The target is an Exocyst subunit Exo70 family protein from rice (Oryza).

Target sequence: MIQQMLINFEDQLEKNSESFSDPSLRYQFLLNNSYFVREEFLEPSNYVYILPSGTTLKFMQYQEKYMLASWEPVLYCLQDKMPLWFPKHSSQLSRFKSEFQKTCTPHQKLWKVPNPRLRQKLREAITDKVITGYKRYLEDHPELEKCSSDLQDMEDMVNELFEG

Starting nanobody, numbered sequentially like the target: QVQLQESGGGSVQAGGSLTLSCAASGYTVGKYPNGWFRQAPGKENEGVAAIYAGDDSTTYADSVKGRFTISRDNAKDTVYLRMNSLKPEDTAIYYCASFRRDFETGSETEYWGQGTQVTVSS

In silico complex, binder last:
């Protein structure tokens, strides 16, 4: 009975999420609500309900898709290479730092994650993808070694996300 | 395979408008920068407009600023060049291009379309 109710709720949650045209908002909605239900109804019971492994996998898929929609484009700024004869534009590094800042600001102000375990999990995923990606970029560009001081500032910004 | 196909070229009177489209297949538009280039008779290729990956920032040649707009529709894997207030000197073959760099290996690849003719009459 309760397992079927949870399955029906998750199915309805996914159906409702299709109303979001922006995938970043869609997967924010799915992450926050699926984790909220588990925290409010399943974990306080202490002894009765073990979450199915399929449910854990679905949550990980939501997190992966959220990262693809929201944070991976920040790294795409480091992937462009334009011909030298094209009109000058801002440097890769400047665009990366600007896009990182722009992405952090709305996620600090517009999306609150009240559950501290989910908040930390999302911050760790962002660090593992974006900050580690920038570190690899710096390793491939030794002339930019002095820019490695940015890494601590970026980590501090990530650790302030989702506070609302 | 990556393929780029331009469309929307043709002939217009000076002051007119055209919109060029660049349909991409075999890759995801938005992960890499895309650009429009043109070659007028007797001239070298010049960059006209570009849209960059990640932040979708744009740049334009001085000769087209304020008249041309580049945009991208990631759902359709298509890049557009809206050209307004066309002048006879805009007459050229217009090419769509994509510039890709593998972040981890450093490999660089460019893809070019076949070109579409734009002719602007006095």
């Amino acid at each position: 009975m309760i397992q079927q109710m949870l399955i029906n709720f998750e199915d309805q949650l996914e159906k409702n999420s299709e109303s979001f045209s922006d995938p970043s908002l869609r997967y924010q909605f799915l992450l926050n609500n699926s984790y909220f239900v588990r925290e409010e109804f399943l974990e306080p019971s202490n002894y009765v309900y073990i979450l199915p492994s399929g449910t854990t996998l679905k949550f990980m898929q939501y997190q992966e898709k959220y990262m693809l929609a929201s944070w991976e484009p920040v790294l795409y700024c480091l992937q462009d290479k334009m011909p030298l004869w094209f009109p000058k534009h801002s440097s890769q590094l400047s665009r990366f730092k600007s896009e990182f800042q722009k992405t952090c600001t709305p996620h600090q102000k517009l999306w609150k994650v009240p559950n501290p375990r989910l908040r930390q999990k999302l911050r760790e995923a962002i660090t593992d993808k974006v900050i580690t990606g920038y570190k690899r970029y710096l390793e491939d560009h030794p002339e930019l070694e002095k820019c490695s001081s940015d890494l601590q500032d970026m980590e501090d910004m990530v650790n302030e996300l989702f506070e609302g | 395979q990556v393929q780029l196909q331009e469309s929307g070229g043709g002939s217009v009177q000076a002051g007119g408008s055209l919109t060029l489209s660049c349909a991409a297949s075999g890759y995801t538009v938005g992960k890499y920068p895309n650009g429009w280039f043109r070659q007028a008779p007797g001239k070298e290729n010049e960059g006209v407009a570009a849209i960059y990956a990640g932040d979708d920032s744009t740049t334009y040649a001085d000769s087209v600023k304020g008249r041309f707009t580049i945009s991208r529709d990631n759902a359709k894997d298509t890049v557009y060049l809206r050209m307004n207030s066309l002048k006879p000197e805009d007459t050229a073959i217009y090419y769509c291009a994509s510039f890709r760099r593998d972040f981890e290996t450093g490999s660089e690849t460019e893809y070019w379309g076949q070109g579409t003719q734009v002719t602007v009459s006095s």

The structures and binding effects that follow are model predictions, and experiments could show something different.

What happens with Lys31Ile/Ala50Asp in the binder? Lys31 in CDR1 rests against target Tyr76, and Ala50 in CDR2 against target Phe86. Computed binding goes down, and the starting design remains the baseline. The variant cannot be placed reliably. A carboxylate beside a phenyl ring may be costly, but this trial cannot separate the two substitutions.

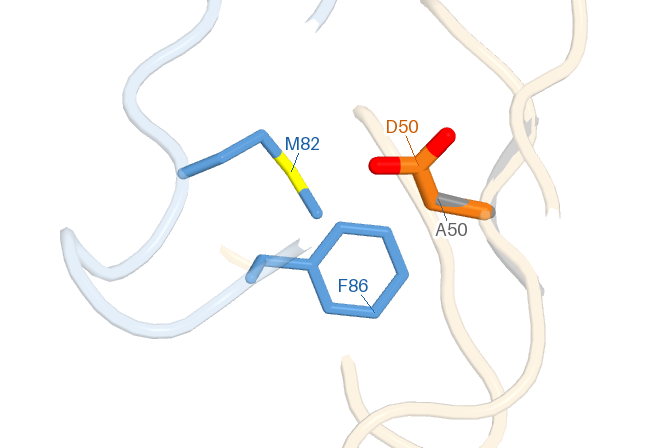
Ala50Asp is overlaid on the baseline pose near target Met82 and Phe86, with the old side chain gray, the new one orange and target residues blue. In every panel, a dashed line is a polar contact in that particular model; only those that persist from model to model count as bonds in the text.

How do two new rings, Lys31Tyr/Ala53Phe, fare? Lys31 and CDR2's Ala53 both touch target Tyr76, on a helix. The predicted effect is negative. The new contacts are uncertain, though two bulky side chains might crowd this helical surface.

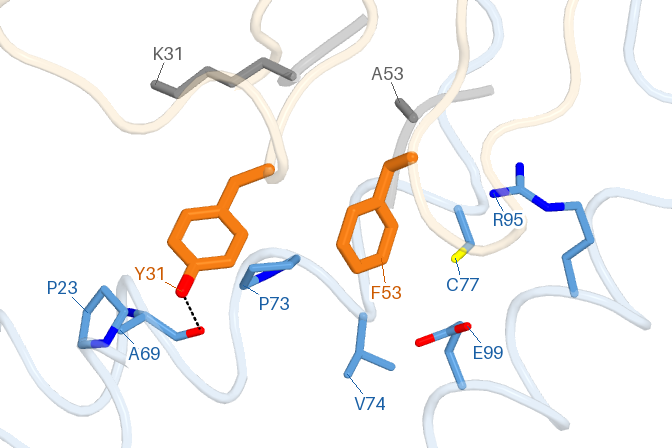
Lys31Tyr/Ala53Phe is shown with target residues including Pro73, Cys77, Arg95 and Glu99.

What about Lys31Thr alone, which shortens the side chain lying against target Tyr76? Computed binding goes down, with no dependable structure to inspect. Lysine has a long hydrocarbon stem, and threonine perhaps offers the ring too little nonpolar surface.

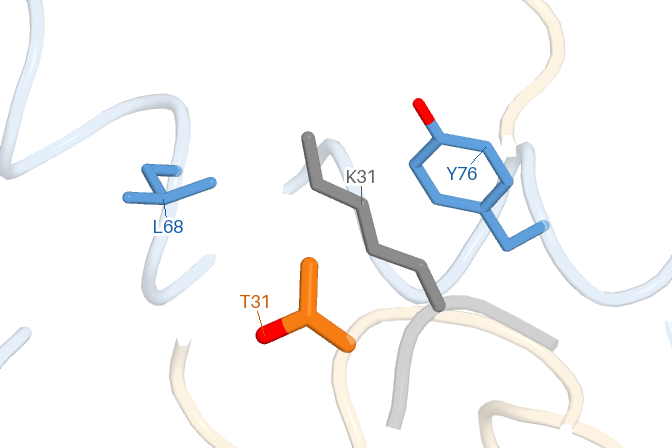
Lys31Thr appears with target Leu68 and Tyr76.

What do two positive charges, Thr59Arg/Phe103Arg, do? Thr59 in CDR2 meets target Phe86 and His89, while Phe103 in CDR3 lies against target Leu78, Gln79, Gly133 and Tyr137. The predicted effect is negative. The pose is unresolved, but either arginine could be a poor match for these largely uncharged patches.

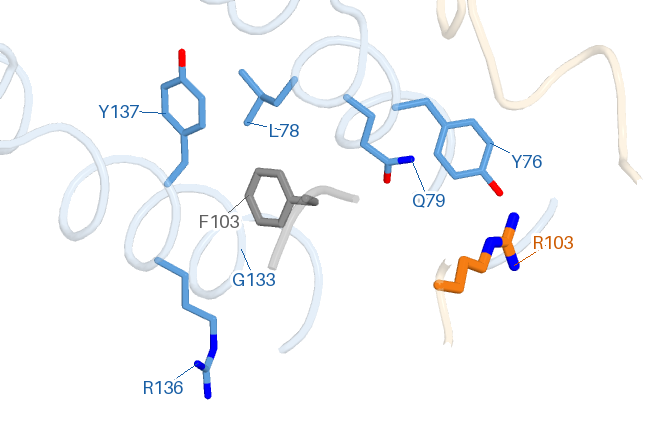
Phe103Arg is overlaid on the baseline pose near target Leu78, Gln79, Arg136 and Tyr137.

Does Gly54Val/Phe103Tyr help or hurt? Gly54 in CDR2 only grazes target Pro73, Tyr76, Cys77 and Glu99, and Phe103 sits by target Leu78 and Tyr137. Computed binding goes down. Without a trustworthy pose, we can only suspect that valine lacks room or that the added hydroxyl lacks a partner.

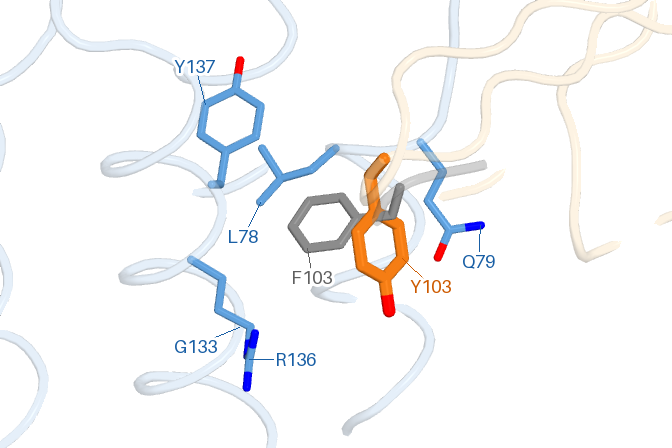
Phe103Tyr is overlaid on the baseline pose near target Leu78, Gln79, Gly133 and Tyr137.

What should we expect from Tyr52Phe/Phe103Leu? Tyr52 in CDR2 contacts target Asp80, Met82, His89 and Arg95, and Phe103 occupies the patch just described. Computed binding goes up, and this pair becomes the baseline. Phe52 keeps those neighbors except His89, while Leu103 holds target Gln79, Gly133 and Tyr137 but loses Leu78. Shedding a hydroxyl may make burial easier, or leucine may fit more comfortably, but neither substitution can be credited alone.

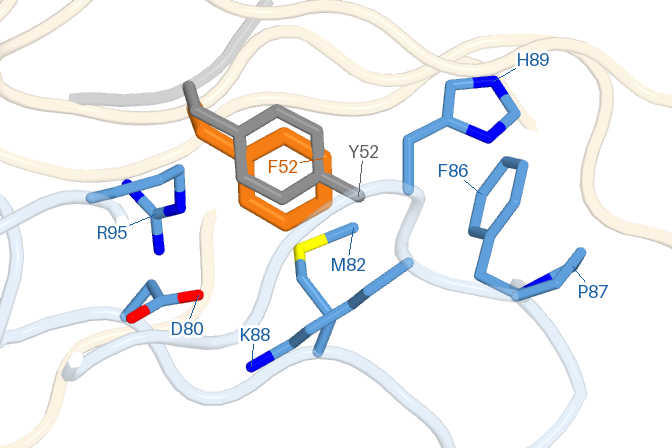
Tyr52Phe is shown among target Asp80, Met82, His89 and Arg95.

How does Phe52Trp fare, enlarging the ring that meets target Asp80, Met82 and Arg95? The predicted effect is strongly negative. No reliable pose emerges, and the indole is plausibly too large for the space.

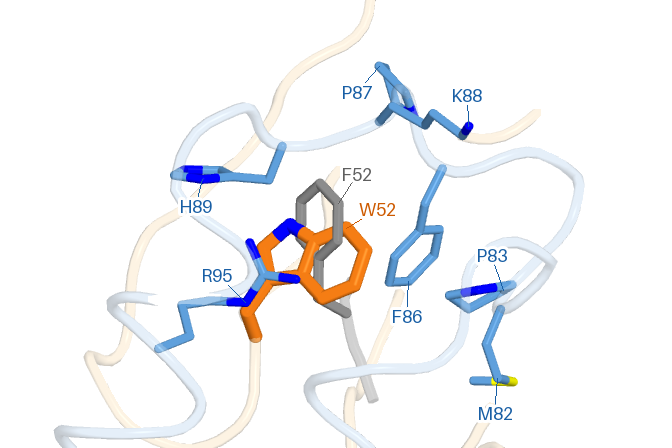
Phe52Trp appears near target Met82, Phe86, His89 and Arg95.

What follows from Asp55Tyr in CDR2? The aspartate touches target Cys77 and forms a salt bridge with target Arg95. Computed binding goes down sharply. Where tyrosine would sit is unclear, but it cannot supply the negative charge, which likely matters here.

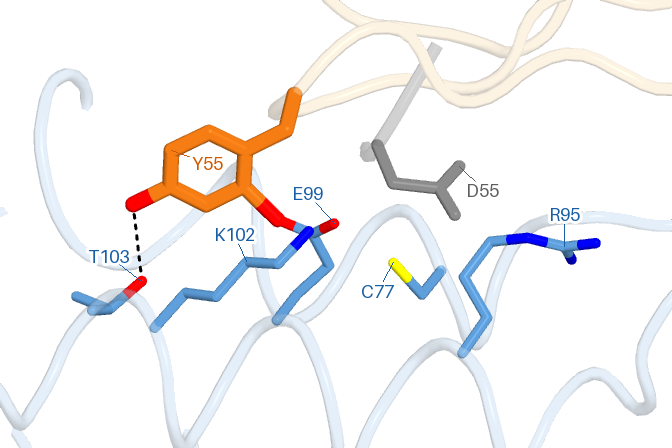
Asp55Tyr is drawn with target Cys77, Arg95 and Glu99.

And Thr59Phe? In this baseline, Thr59 leans on target Phe86 and hydrogen-bonds to the backbone of target Pro87. The predicted effect is negative. The geometry is uncertain, though a large ring with no hydroxyl may suit the loop's exposed backbone poorly.

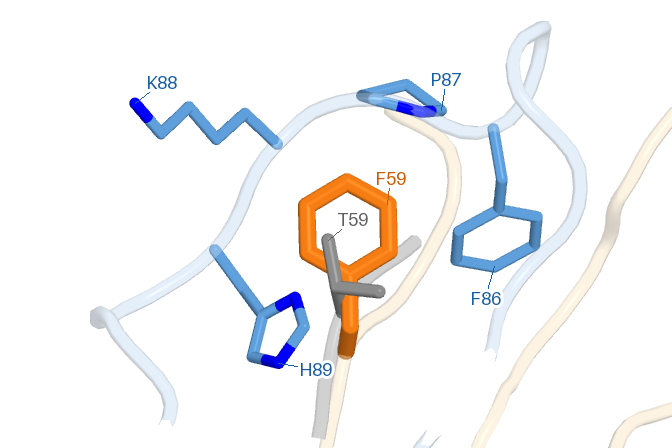
Thr59Phe is shown beside target Phe86, Pro87, Lys88 and His89.

What does removing a methyl group through Thr58Ser do? This CDR2 threonine only brushes target His89. Computed binding is essentially unchanged, and the baseline keeps Thr58. Ser58 has no lasting target contact, although binder Thr59 gains a hydrogen bond to the backbone of target Lys88, and binder Leu103 reaches target Leu78. The methyl group seems to contribute little.

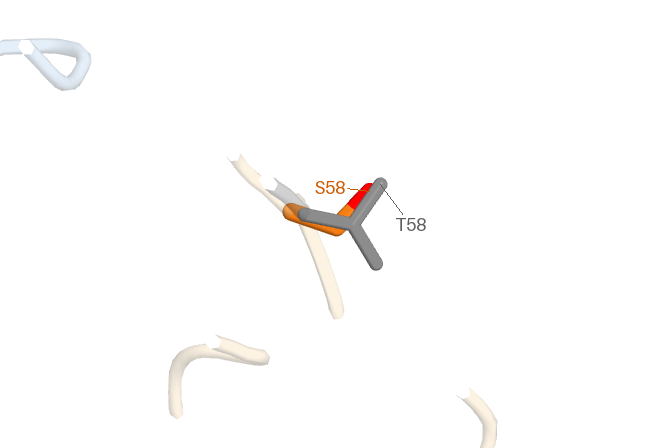
Thr58Ser is shown with no target residue close enough to draw.

What happens with Leu103Ser/Glu104Gly in CDR3? Leu103 touches target Gln79, Gly133 and Tyr137, and Glu104 lies against target Arg136. Computed binding goes down. Neither new residue stays in contact with the target, so lost packing at either position could explain the drop.

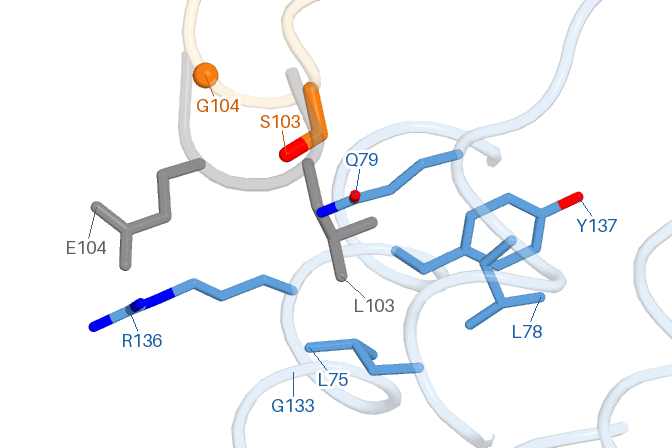
Leu103Ser/Glu104Gly appears with target Gln79, Gly133, Arg136 and Tyr137.

How about Ala53Tyr/Arg101Phe? Ala53 touches target Tyr76, and its backbone hydrogen-bonds to target Arg95. Arg101 in CDR3 pairs backbone to backbone with target Gln79 and hydrogen-bonds to target His141. The predicted effect is negative. With the pose in doubt, crowding at 53 and a lost polar side chain at 101 are both possible causes.

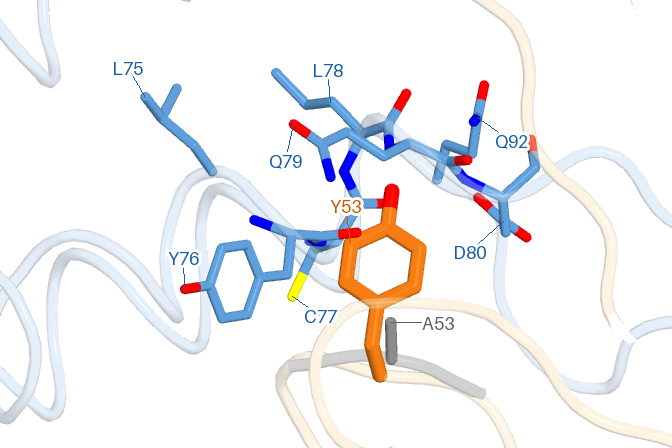
Ala53Tyr is overlaid on the baseline pose near target Tyr76, Cys77 and Asp80.

Where does Thr59Gly lead, removing the side chain that meets target Phe86 and the Pro87 backbone? Computed binding goes down steeply, and the variant has no settled placement. Taken with the phenylalanine result, this suggests that the site favors a compact side chain able both to pack and to hydrogen-bond. Glycine may also loosen the binder's strand.

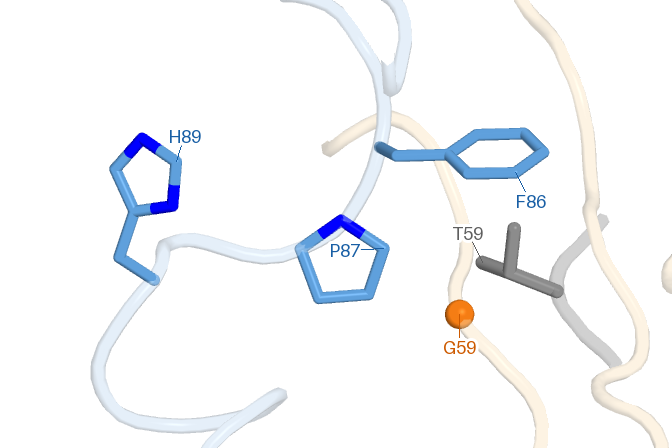
Thr59Gly is drawn beside target Phe86, Pro87 and His89.

What does Lys31Ile do by itself, replacing the lysine against target Tyr76? The predicted effect is positive, and Ile31 joins the baseline. It still touches Tyr76. Elsewhere, binder Arg100 gains packing and a hydrogen bond with target Gln79, binder Leu103 reaches target Leu78, and binder Pro33 loses target Met82. An aliphatic side chain probably suits the tyrosine ring better than lysine or threonine does. This casts suspicion on Ala50Asp in the first trial, although the baseline has since changed.

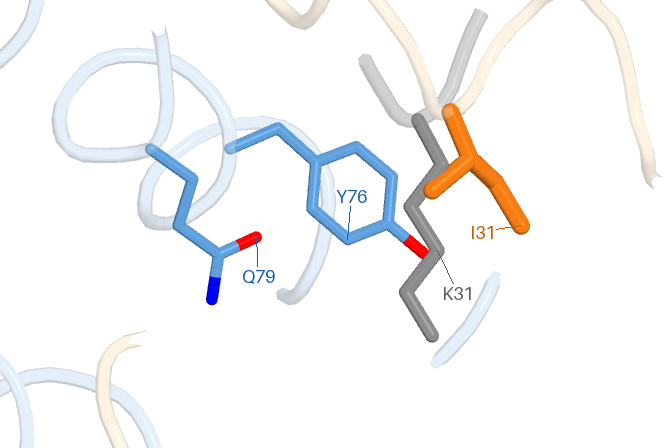
Lys31Ile is shown with target Tyr76 and Gln79.

What comes of Phe52Ile/Leu103Ile? Phe52 now contacts target Asp80, Met82, His89 and Arg95, and Leu103 contacts target Leu75, Leu78, Gln79 and Tyr137. The predicted effect is strongly negative, and the new contacts cannot be assigned. Both positions remain hydrophobic, so shape probably matters at one or both.

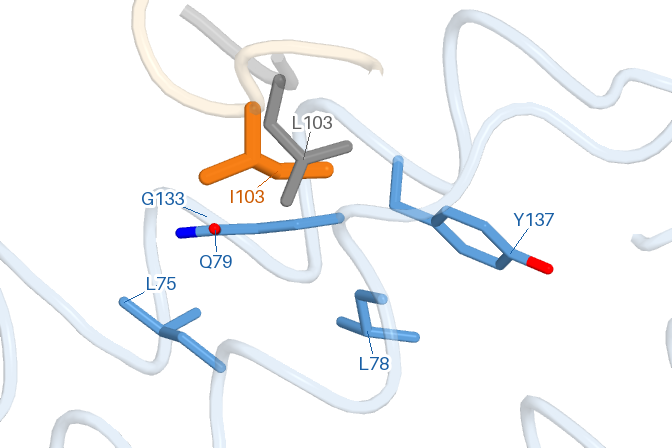
Leu103Ile appears among target Leu75, Leu78, Gln79, Gly133 and Tyr137.

How does Pro33Ala fare in CDR1, where the proline touches target Asp80? Computed binding goes up, and the baseline takes on Ala33. It contacts both Asp80 and Met82 of the target, while binder Ala53 gains packing and a backbone hydrogen bond with Asp80. Removing the rigid ring may let both binder loops settle against this stretch.

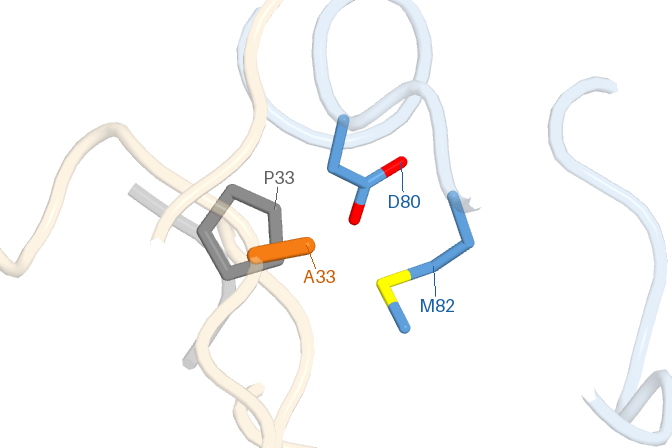
Pro33Ala is drawn with target Asp80 and Met82.

What about Thr58Pro/Glu104Ala? Thr58 has no persistent target contact, while Glu104 now forms a salt bridge with target Arg136. Computed binding goes down sharply. Pro58 also stays clear of the target, and Ala104 only skims Arg136. Binder Ala53 and Asp55 lose their packing against target Asp80 and Cys77, respectively. The missing charge pair, a distortion of CDR2 by proline, or both could be responsible.

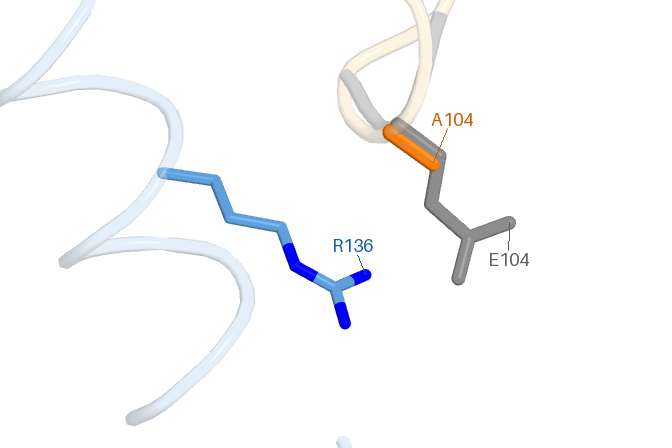
Glu104Ala is shown beside target Arg136.

The best design overall carries Lys31Ile/Pro33Ala/Tyr52Phe/Phe103Leu. Its computed binding is far above that of the start, and its interface is predicted with moderate confidence.

Final sequence: QVQLQESGGGSVQAGGSLTLSCAASGYTVGIYANGWFRQAPGKENEGVAAIFAGDDSTTYADSVKGRFTISRDNAKDTVYLRMNSLKPEDTAIYYCASFRRDLETGSETEYWGQGTQVTVSS

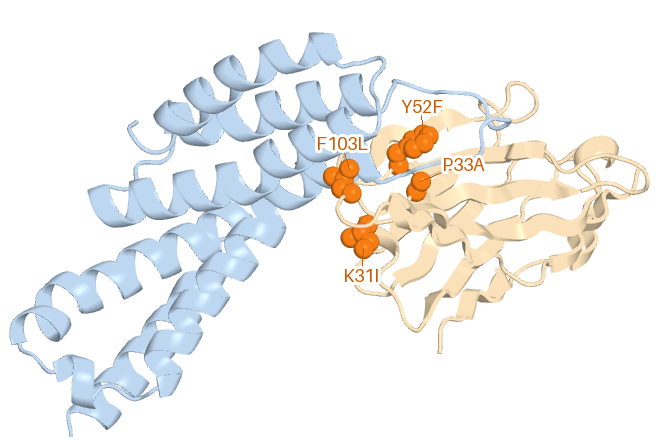
The whole final complex shows the target in pale blue, the binder in pale orange and the substituted side chains as orange spheres.

What, then, does this target want from a binder? The predictions favor nonpolar side chains of carefully matched size: isoleucine at 31 against target Tyr76, and alanine at 33 against target Asp80 and Met82. They also favor, as a pair, phenylalanine at 52 beside target Met82 and His89 and leucine at 103 against target Leu78 and Tyr137.

Around these, the predictions favor keeping small residues at 50 and 53, threonine at 59 by target Phe86, and acidic residues at 55 and 104 facing target Arg95 and Arg136. Binder Arg100 and Arg101 hydrogen-bond to target Gln79. Binder Phe37 and Phe99 cover the target loop from Met82 to Phe86, and binder Glu108 pairs with target Lys81, though no trial varies these three.

Single substitutions argue against threonine at 31, tryptophan at 52, tyrosine at 55, and glycine or phenylalanine at 59. Less certainly, since they come in pairs, the predictions discourage charge at 50, rings at 53, proline at 58 and polar side chains at 103.